Interviewer: How does a small helical binder hold on to a surface where hydrophobic side chains lie among acidic and basic ones? That is the problem at this site on the sporadic carbohydrate cluster protein of the LIC12192 family, from Alphaproteobacteria.

The target sequence, possibly one domain of the protein, is: MAYRGYIASRPVMGERTPQHVQNLVVRDYARRRGLTFALSATEYAMPGCYMILEQVLDEMPRLDGIICFSLFMLPHDVSRRAETWRRVRAAGGSLHFAVEGLAVQCDQEFDRVEDIWTARTVMKESEWQPSTVR

The starting minibinder is: MIEEYKREIDENFAEAKKHKGKRRRKYIDELIRIYRAARKAYAETGDPEEKEELKELLTDFREEMFELIYNN

Structure prediction before any mutation:
């Protein structure tokens, strides 16, 4: 079995990274860790769309795991992120974030990802712009 | 009070370092609450000395928070 790459066609945390660069990053992560890499799935550009993530999660019984370009590709909703991990764990898989260099193989590692997500989001808000839309 | 912010921050970072998983999360949540309060005080103060002290506190907080969450 192999790892599915998961990359974006829309900005992630305000940054637009070309898809070919995202693929290089994800493939390099897999190579460095000796992971057998399947081709990447690209999420649609529509904000809030996670149709491709859902398809990859449905594929999980036939995968060893998912290598996301970044942890900030996951849904903004806490419950949806927890459900994403639950589905990966239920299939016996692992969840990886190439930019951050993080691997999630158990609930404790997922809790750490949630701590990072929360801290980064709060710190980014205070640096970004107090006069953002609404 | 800036000294009270510093004391609470030090205490919660110390406790957060002792725990992982869900036990750590409650201390991180408290740290976030204090950070937001200190940010508000920084934005609102008209005292230049207090503003500089709060700026230093917020800078140190950011560095220690990133150390905590990335070096586990």
């Amino acid at each position: 079995m192999a790892y599915r790459g998961y990359i974006a066609s829309r900005p992630v945390m305000g940054e637009r990274t070309p898809q070919h660069v995202q693929n290089l990053v994800v493939r390099d992560y897999a190579r460095r860790r000796g992971l057998t890499f399947a081709l990447s799935a690209t999420e649609y550009a529509m904000p809030g769309c996670y149709m491709i993530l859902e398809q990859v999660l449905d594929e999980m019984p036939r995968l060893d795991g998912i290598i996301c370009f970044s942890l900030f590709m996951l849904p903004h909703d806490v419950s949806r992120r927890a459900e994403t991990w639950r589905r990966v764990r239920a299939a016996g898989g692992s969840l990886h974030f190439a930019v951050e260099g993080l691997a999630v193989q158990c609930d404790q590692e997922f809790d750490r990802v949630e701590d990072i997500w929360t801290a980064r989001t709060v710190m980014k808000e205070s640096e970004w712009q107090p006069s953002t839309v609404r | 009070m800036i000294e009270e912010y510093k004391r609470e921050i030090d205490e919660n970072f110390a406790e957060a370092k002792k725990h992982k998983g869900k036990r750590r999360r409650k201390y991180i949540d408290e740290l976030i609450r204090i950070y937001r309060a200190a940010r508000k005080a920084y934005a609102e103060t008209g005292d230049p000395e207090e503003k500089e002290e709060l700026k230093e506190l917020l800078t140190d907080f950011r560095e220690e928070m990133f150390e905590l969450i990335y070096n586990n």

Designer: It has to cover the greasy groups while leaving each charge a partner or access to water. Every structure and outcome here is a model's prediction, with no experimental check. Mutations are always in the 72-residue binder, and every residue I mention numbered 100 or above belongs to the target.

Interviewer: Take K22N. This lysine in the binder's second helix only grazes the target's D111. What happens?

Designer: Predicted binding is weaker than for the start, which remains the working design. The variant has no reliable placement on the target. The lysine's charge may attract D111 even without close contact, which a neutral asparagine cannot match.

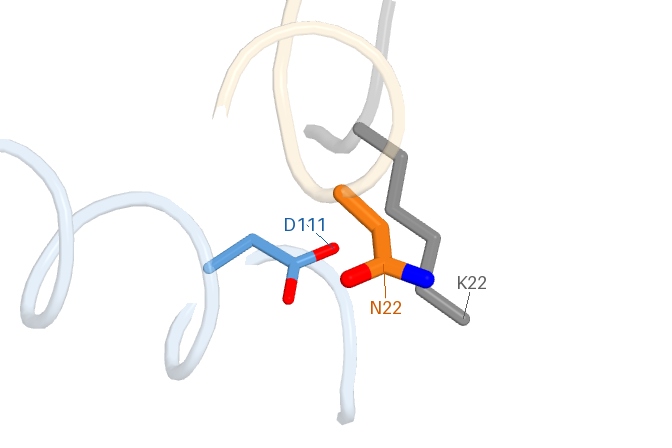
K22N beside target D111, with the old side chain gray, the new one orange and target residues blue. Dashes in these pictures mark polar contacts in a single prediction; a bond that most other predictions lack is treated as absent in the text.

Interviewer: In the same helix, I28 rests against the target's D115. What does I28L do?

Designer: It is predicted to be tolerated, with no real gain, so isoleucine stays. Leucine lies against D115 too, and its matching size and hydrophobicity probably let it do the same job.

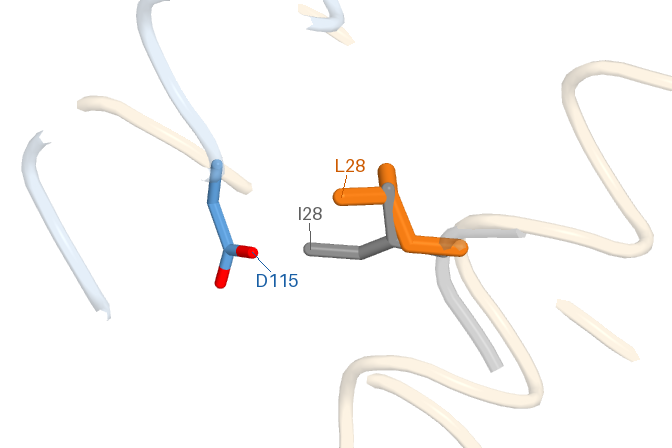
I28L beside target D115.

Interviewer: R25, also in helix 2, forms a salt bridge with D115. How does R25K fare?

Designer: It underperforms in silico and is set aside. Its docking is uncertain. Since lysine keeps the charge, I infer that arginine's reach, or its flat hydrogen-bonding guanidinium group, matters here.

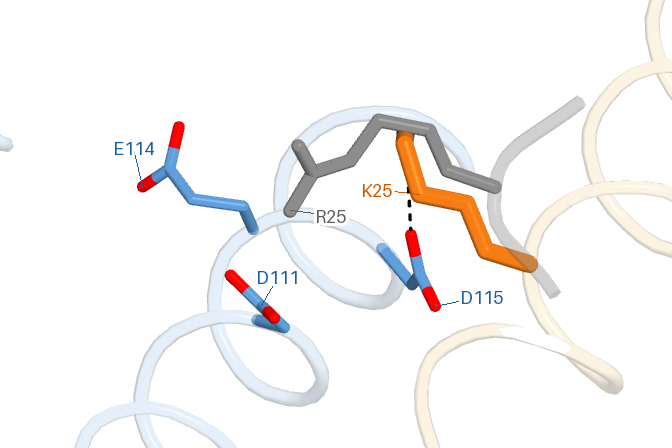
R25K with target D111, E114 and D115.

Interviewer: In helix 3, R62 lies against the target's M123. What about R62Y?

Designer: The predicted effect is negative, and arginine stays. No trustworthy arrangement of the complex emerges. A rigid ring may fit beside M123 less readily than a flexible arginine does.

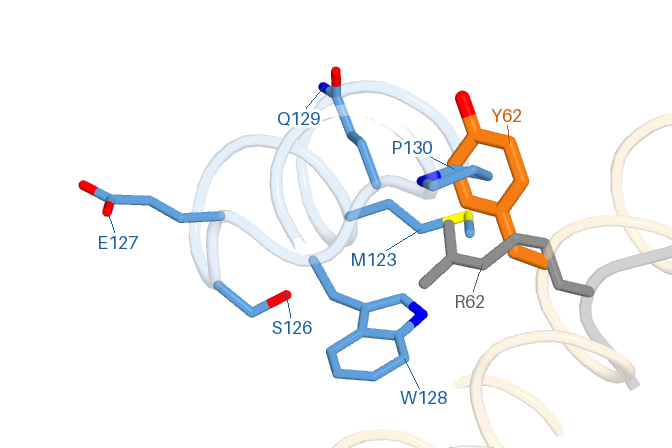
R62Y with target M123 and the stretch from S126 to P130.

Interviewer: F66, a turn further along, also contacts M123. What comes of F66L?

Designer: The modelled interaction gets stronger, and F66L enters the working design. Leucine keeps the M123 contact. Elsewhere, binder K22 settles against D111, and binder R39 gains a hydrogen bond to the V122 backbone and a salt bridge with E125, although binder F61 loses touch with M123. The smaller side chain may let the helices seat better.

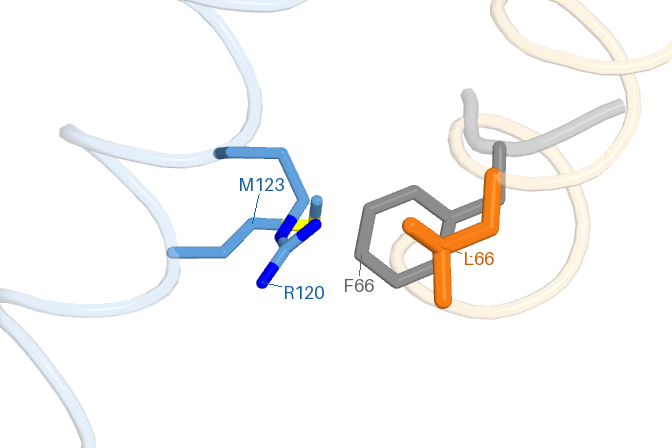
F66L with target R120 and M123.

Interviewer: Back in helix 2, R36 touches V122 and makes a salt bridge with E125. What is the result of R36Y?

Designer: It is predicted to be severely damaging, so it is dropped. The binder no longer finds a dependable position. The cause could be the lost charge pair or the added ring, and this variant alone cannot separate them.

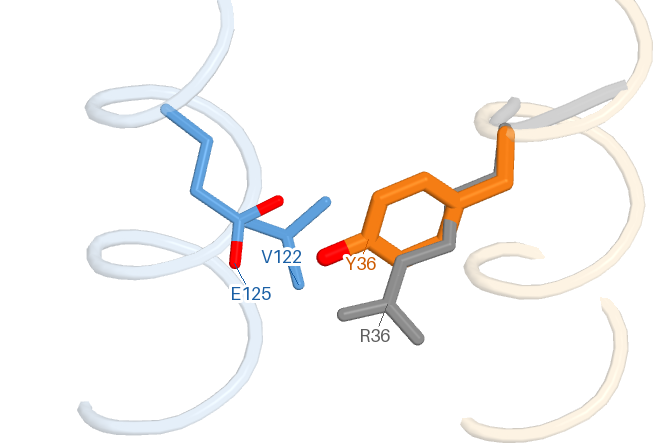
R36Y, laid onto the earlier design's pose, with target V122 and E125.

Interviewer: N71, at the end of helix 3, has no consistent contact with the target. What does N71F bring?

Designer: This variant outperforms the working design in silico, so N71F joins F66L. The phenylalanine only brushes the target's R112, and binder K22 stops lying snugly against D111. The contacts do not explain the gain.

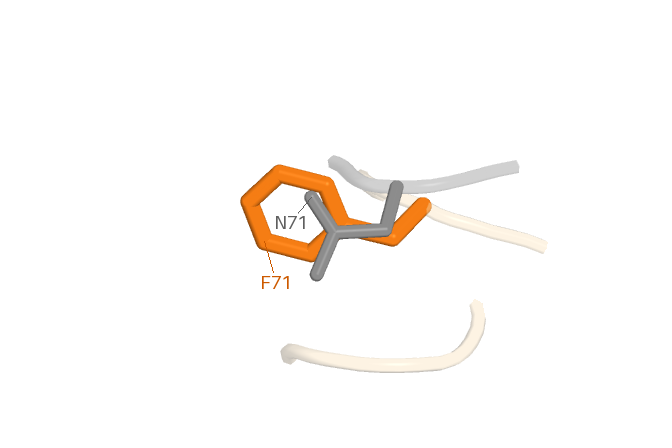
N71F, with no target residue close enough to be drawn.

Interviewer: Returning to I28 and its contact with D115, how does I28R compare?

Designer: Predicted binding is far weaker, and isoleucine is retained. Arginine might seem a natural partner for aspartate, but the model cannot place this variant with confidence. Given that leucine is tolerated, the position probably suits a compact hydrophobic group better than a long charged one.

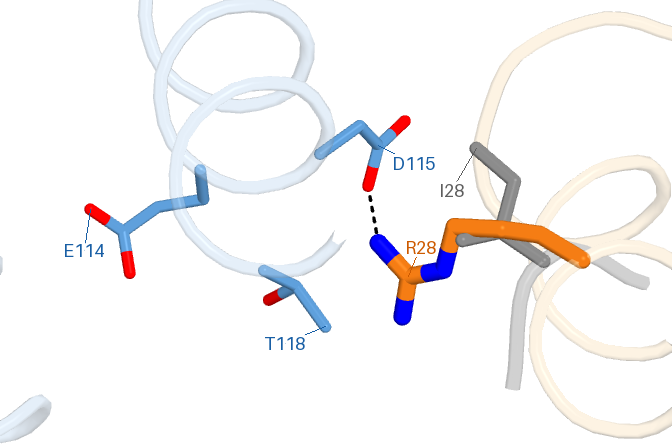
I28R with target E114, D115 and T118.

Interviewer: Y70 in helix 3 leans on I116 and R120 and hydrogen bonds to R120. What happens with Y70W?

Designer: The modelled interaction gets much weaker, so tyrosine stays. Tryptophan still meets I116, but it touches E100 and L102 in place of R120, and binder Y35 loses a hydrogen bond to S126. The new contacts apparently cannot replace tyrosine's fit and its bond to R120.

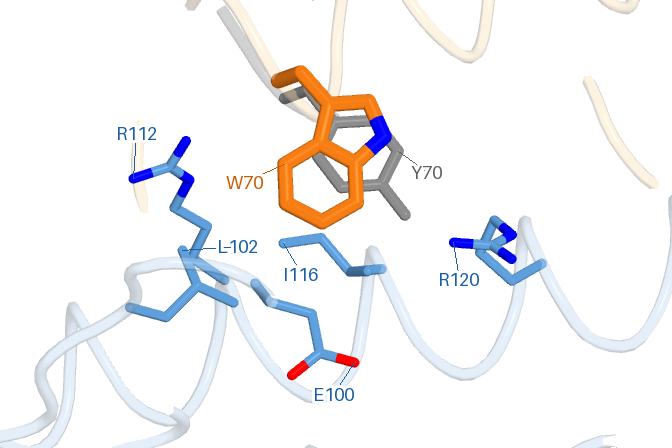
Y70W with target E100, L102, R112, I116 and R120.

Interviewer: M65, in that same helix, sits against A119 and M123. And M65F?

Designer: The predicted effect is strongly negative, and the mutation is left out. The bound arrangement is too uncertain to read. Methionine can bend into a narrow space, whereas a stiff phenyl ring may hold the helices apart.

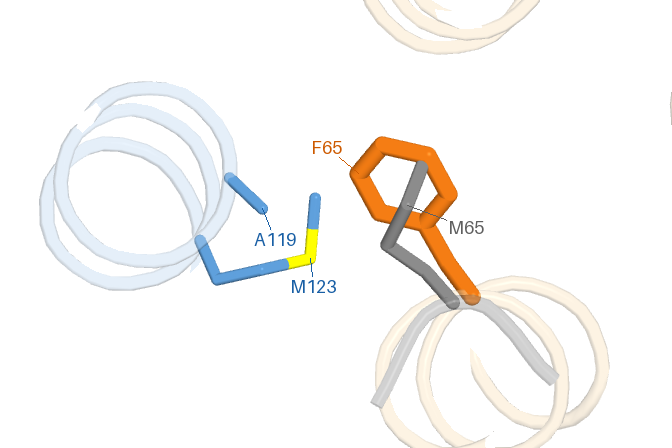
M65F with target A119 and M123.

Interviewer: In the working design, R62 now lies along M123 and hydrogen bonds to its backbone and to S126. What does R62G do?

Designer: It underperforms in silico, so R62 remains. Glycine hardly reaches M123, and the binder also loses K22's backbone hydrogen bond to D111 and R36's salt bridge with E125. Together with the tyrosine result, this suggests a need for a long, flexible hydrogen-bond donor. Glycine may also loosen the helix.

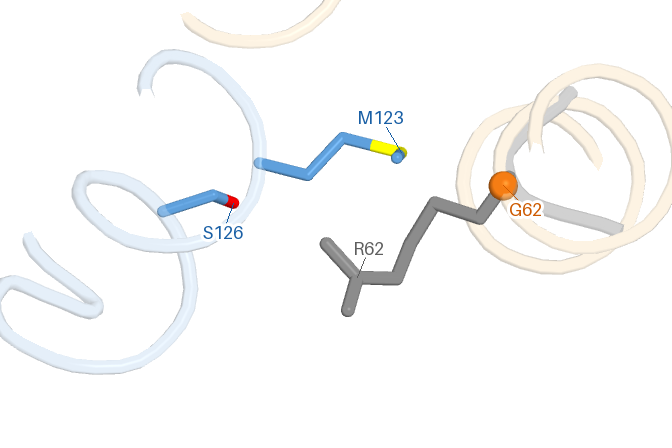
R62G with target M123 and S126.

Interviewer: Consider Y70 again, with its I116 contact and hydrogen bond to R120. How does Y70E turn out?

Designer: It is predicted to be highly damaging and is not kept. Glutamate could in principle pair with R120, but no convincing complex appears. With tryptophan also faring poorly, the site seems to favor a ring of tyrosine's size with a polar tip.

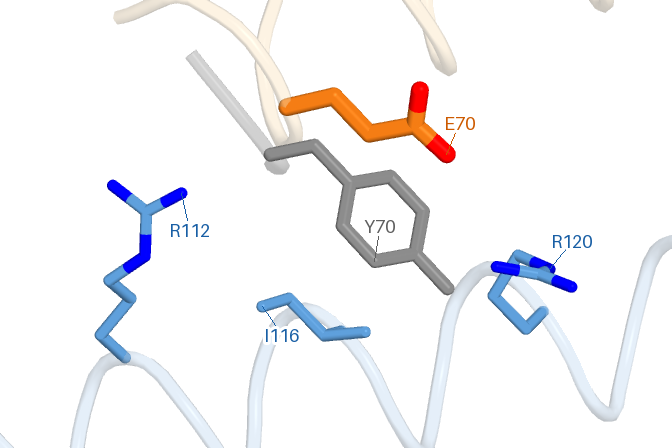
Y70E with target R112, I116 and R120.

Interviewer: Its neighbor I69 contacts D115, I116 and A119, and makes a backbone hydrogen bond to R112. What about I69V?

Designer: Predicted binding is stronger, making the working design F66L/I69V/N71F. Valine preserves all those interactions, while binder Y35 loses contact with M123 and binder R36 with V122. A slightly smaller branched group may sit more comfortably, though the contacts show no clear reason for the gain.

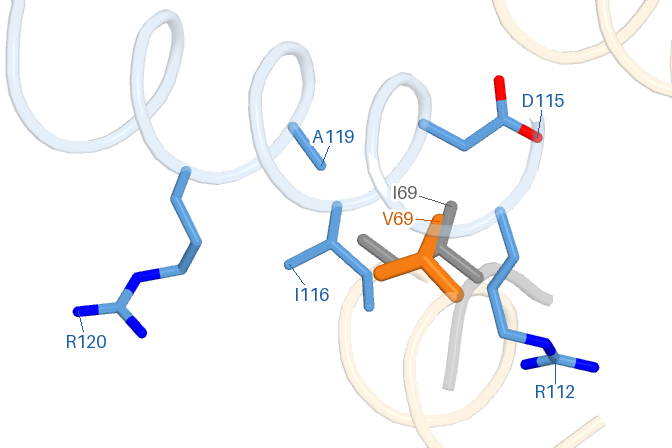
I69V with target R112, D115, I116, A119 and R120.

Interviewer: That leaves R36 with its salt bridge to E125. What follows from R36A?

Designer: The predicted effect is neutral, and the working design keeps arginine. Alanine makes no lasting target contact. Binder Y35 regains M123, binder L58 meets W128, and binder R39 trades its contact with S126 for a hydrogen bond to the E127 backbone. The salt bridge looks dispensable in this background, so the trouble with R36Y more likely comes from its ring.

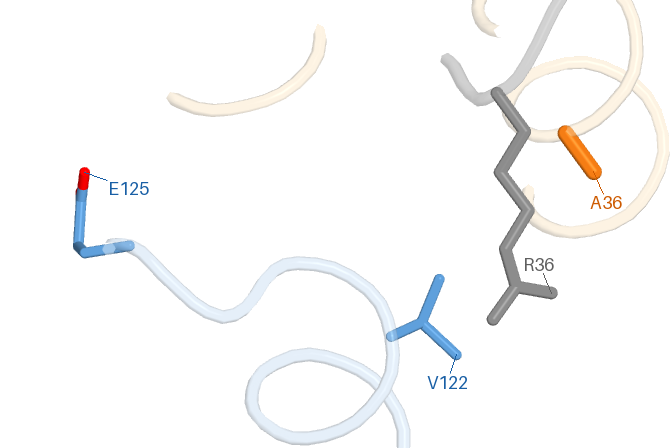
R36A with target V122 and E125.

Interviewer: M65 still covers A119 and M123. Where does M65T land?

Designer: The modelled interaction gets weaker, and methionine stays. Threonine touches M123 but not A119. Other contacts shift: binder I32 picks up T118, for example, while R36's salt bridge and binder N72's backbone hydrogen bond to R112 disappear. Threonine is probably too short, and phenylalanine too bulky or rigid.

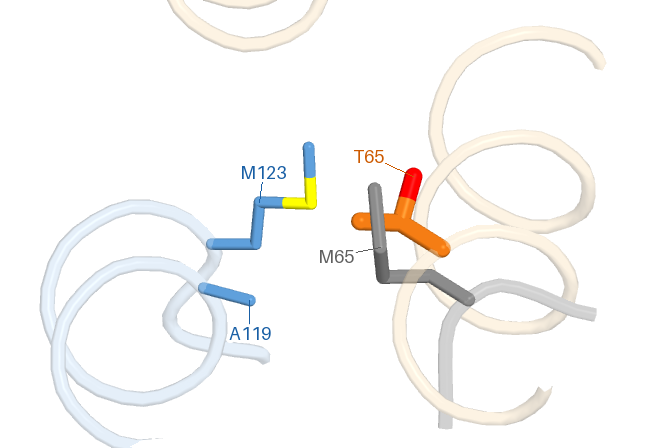
M65T with target A119 and M123.

Interviewer: L68 in helix 3 makes only glancing contact with R112. What is the prediction for L68Y?

Designer: It underperforms by a wide margin in silico, so leucine is kept. Tyrosine finds no stable target contact. The binder's K22 and R36 lose their salt bridges, though its R24 gains one with D115. The ring may disturb how the binder's own helices fit together, but the target contacts at this position do not account for so large a drop.

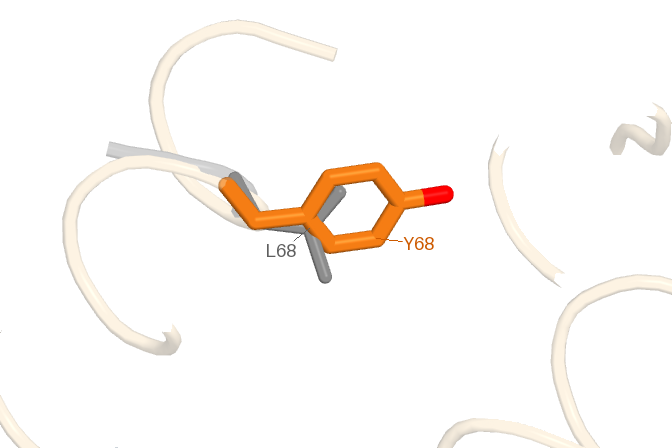
L68Y, with no target residue near enough to be drawn.

Interviewer: K20, in the loop before helix 2, rests on the target's Q108. What does K20I change?

Designer: Predicted binding is essentially unchanged, and the mutation is not carried forward. Isoleucine also meets Q108, which suggests that this contact does not depend on charge.

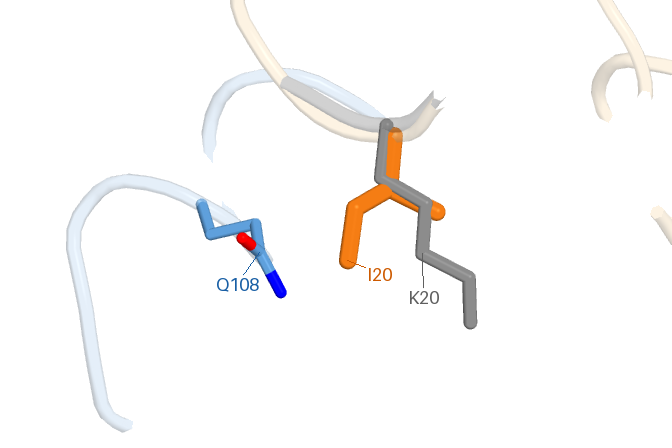
K20I beside target Q108.

Interviewer: Which design ranks highest overall?

Designer: The F66L/I69V/N71F variant, which far outperforms the start in silico and has a confidently predicted interface.

Its sequence is: MIEEYKREIDENFAEAKKHKGKRRRKYIDELIRIYRAARKAYAETGDPEEKEELKELLTDFREEMLELVYFN

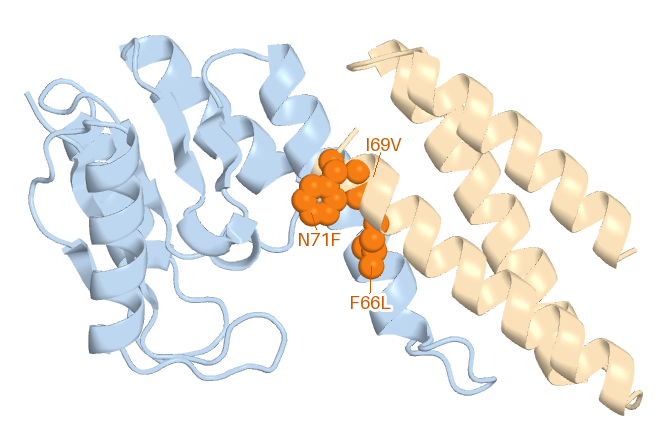
The whole final complex, with the target pale blue, the binder pale orange and the side chains of F66L/I69V/N71F as orange spheres.

Interviewer: So what does this target want from a binder?

Designer: The predictions favor closely fitted hydrophobic cover for the target's I116, A119, V122 and M123. In binder helix 3, that means flexible methionine at 65, leucine over phenylalanine at 66, valine over isoleucine at 69, and tyrosine at 70 to touch I116 and hydrogen bond to R120. In helix 2, position 28 takes isoleucine or leucine against D115. Binder I32, Y35, R39 and F61 also line the interface, but no variant tests them.

Around that core, they favor lysine at 22 near D111, arginine at 25 for D115, and arginine at 62 for the M123 backbone. The charges at 20 and 36 appear optional, and phenylalanine at 71 is predicted to be advantageous for unclear reasons. The predictions argue against new aromatic rings at 36, 62, 65 and 68, a larger ring at 70, and much shorter side chains at 62 and 65. They also disfavor placing a charge at 28 or 70 merely because an opposite charge lies nearby on the target.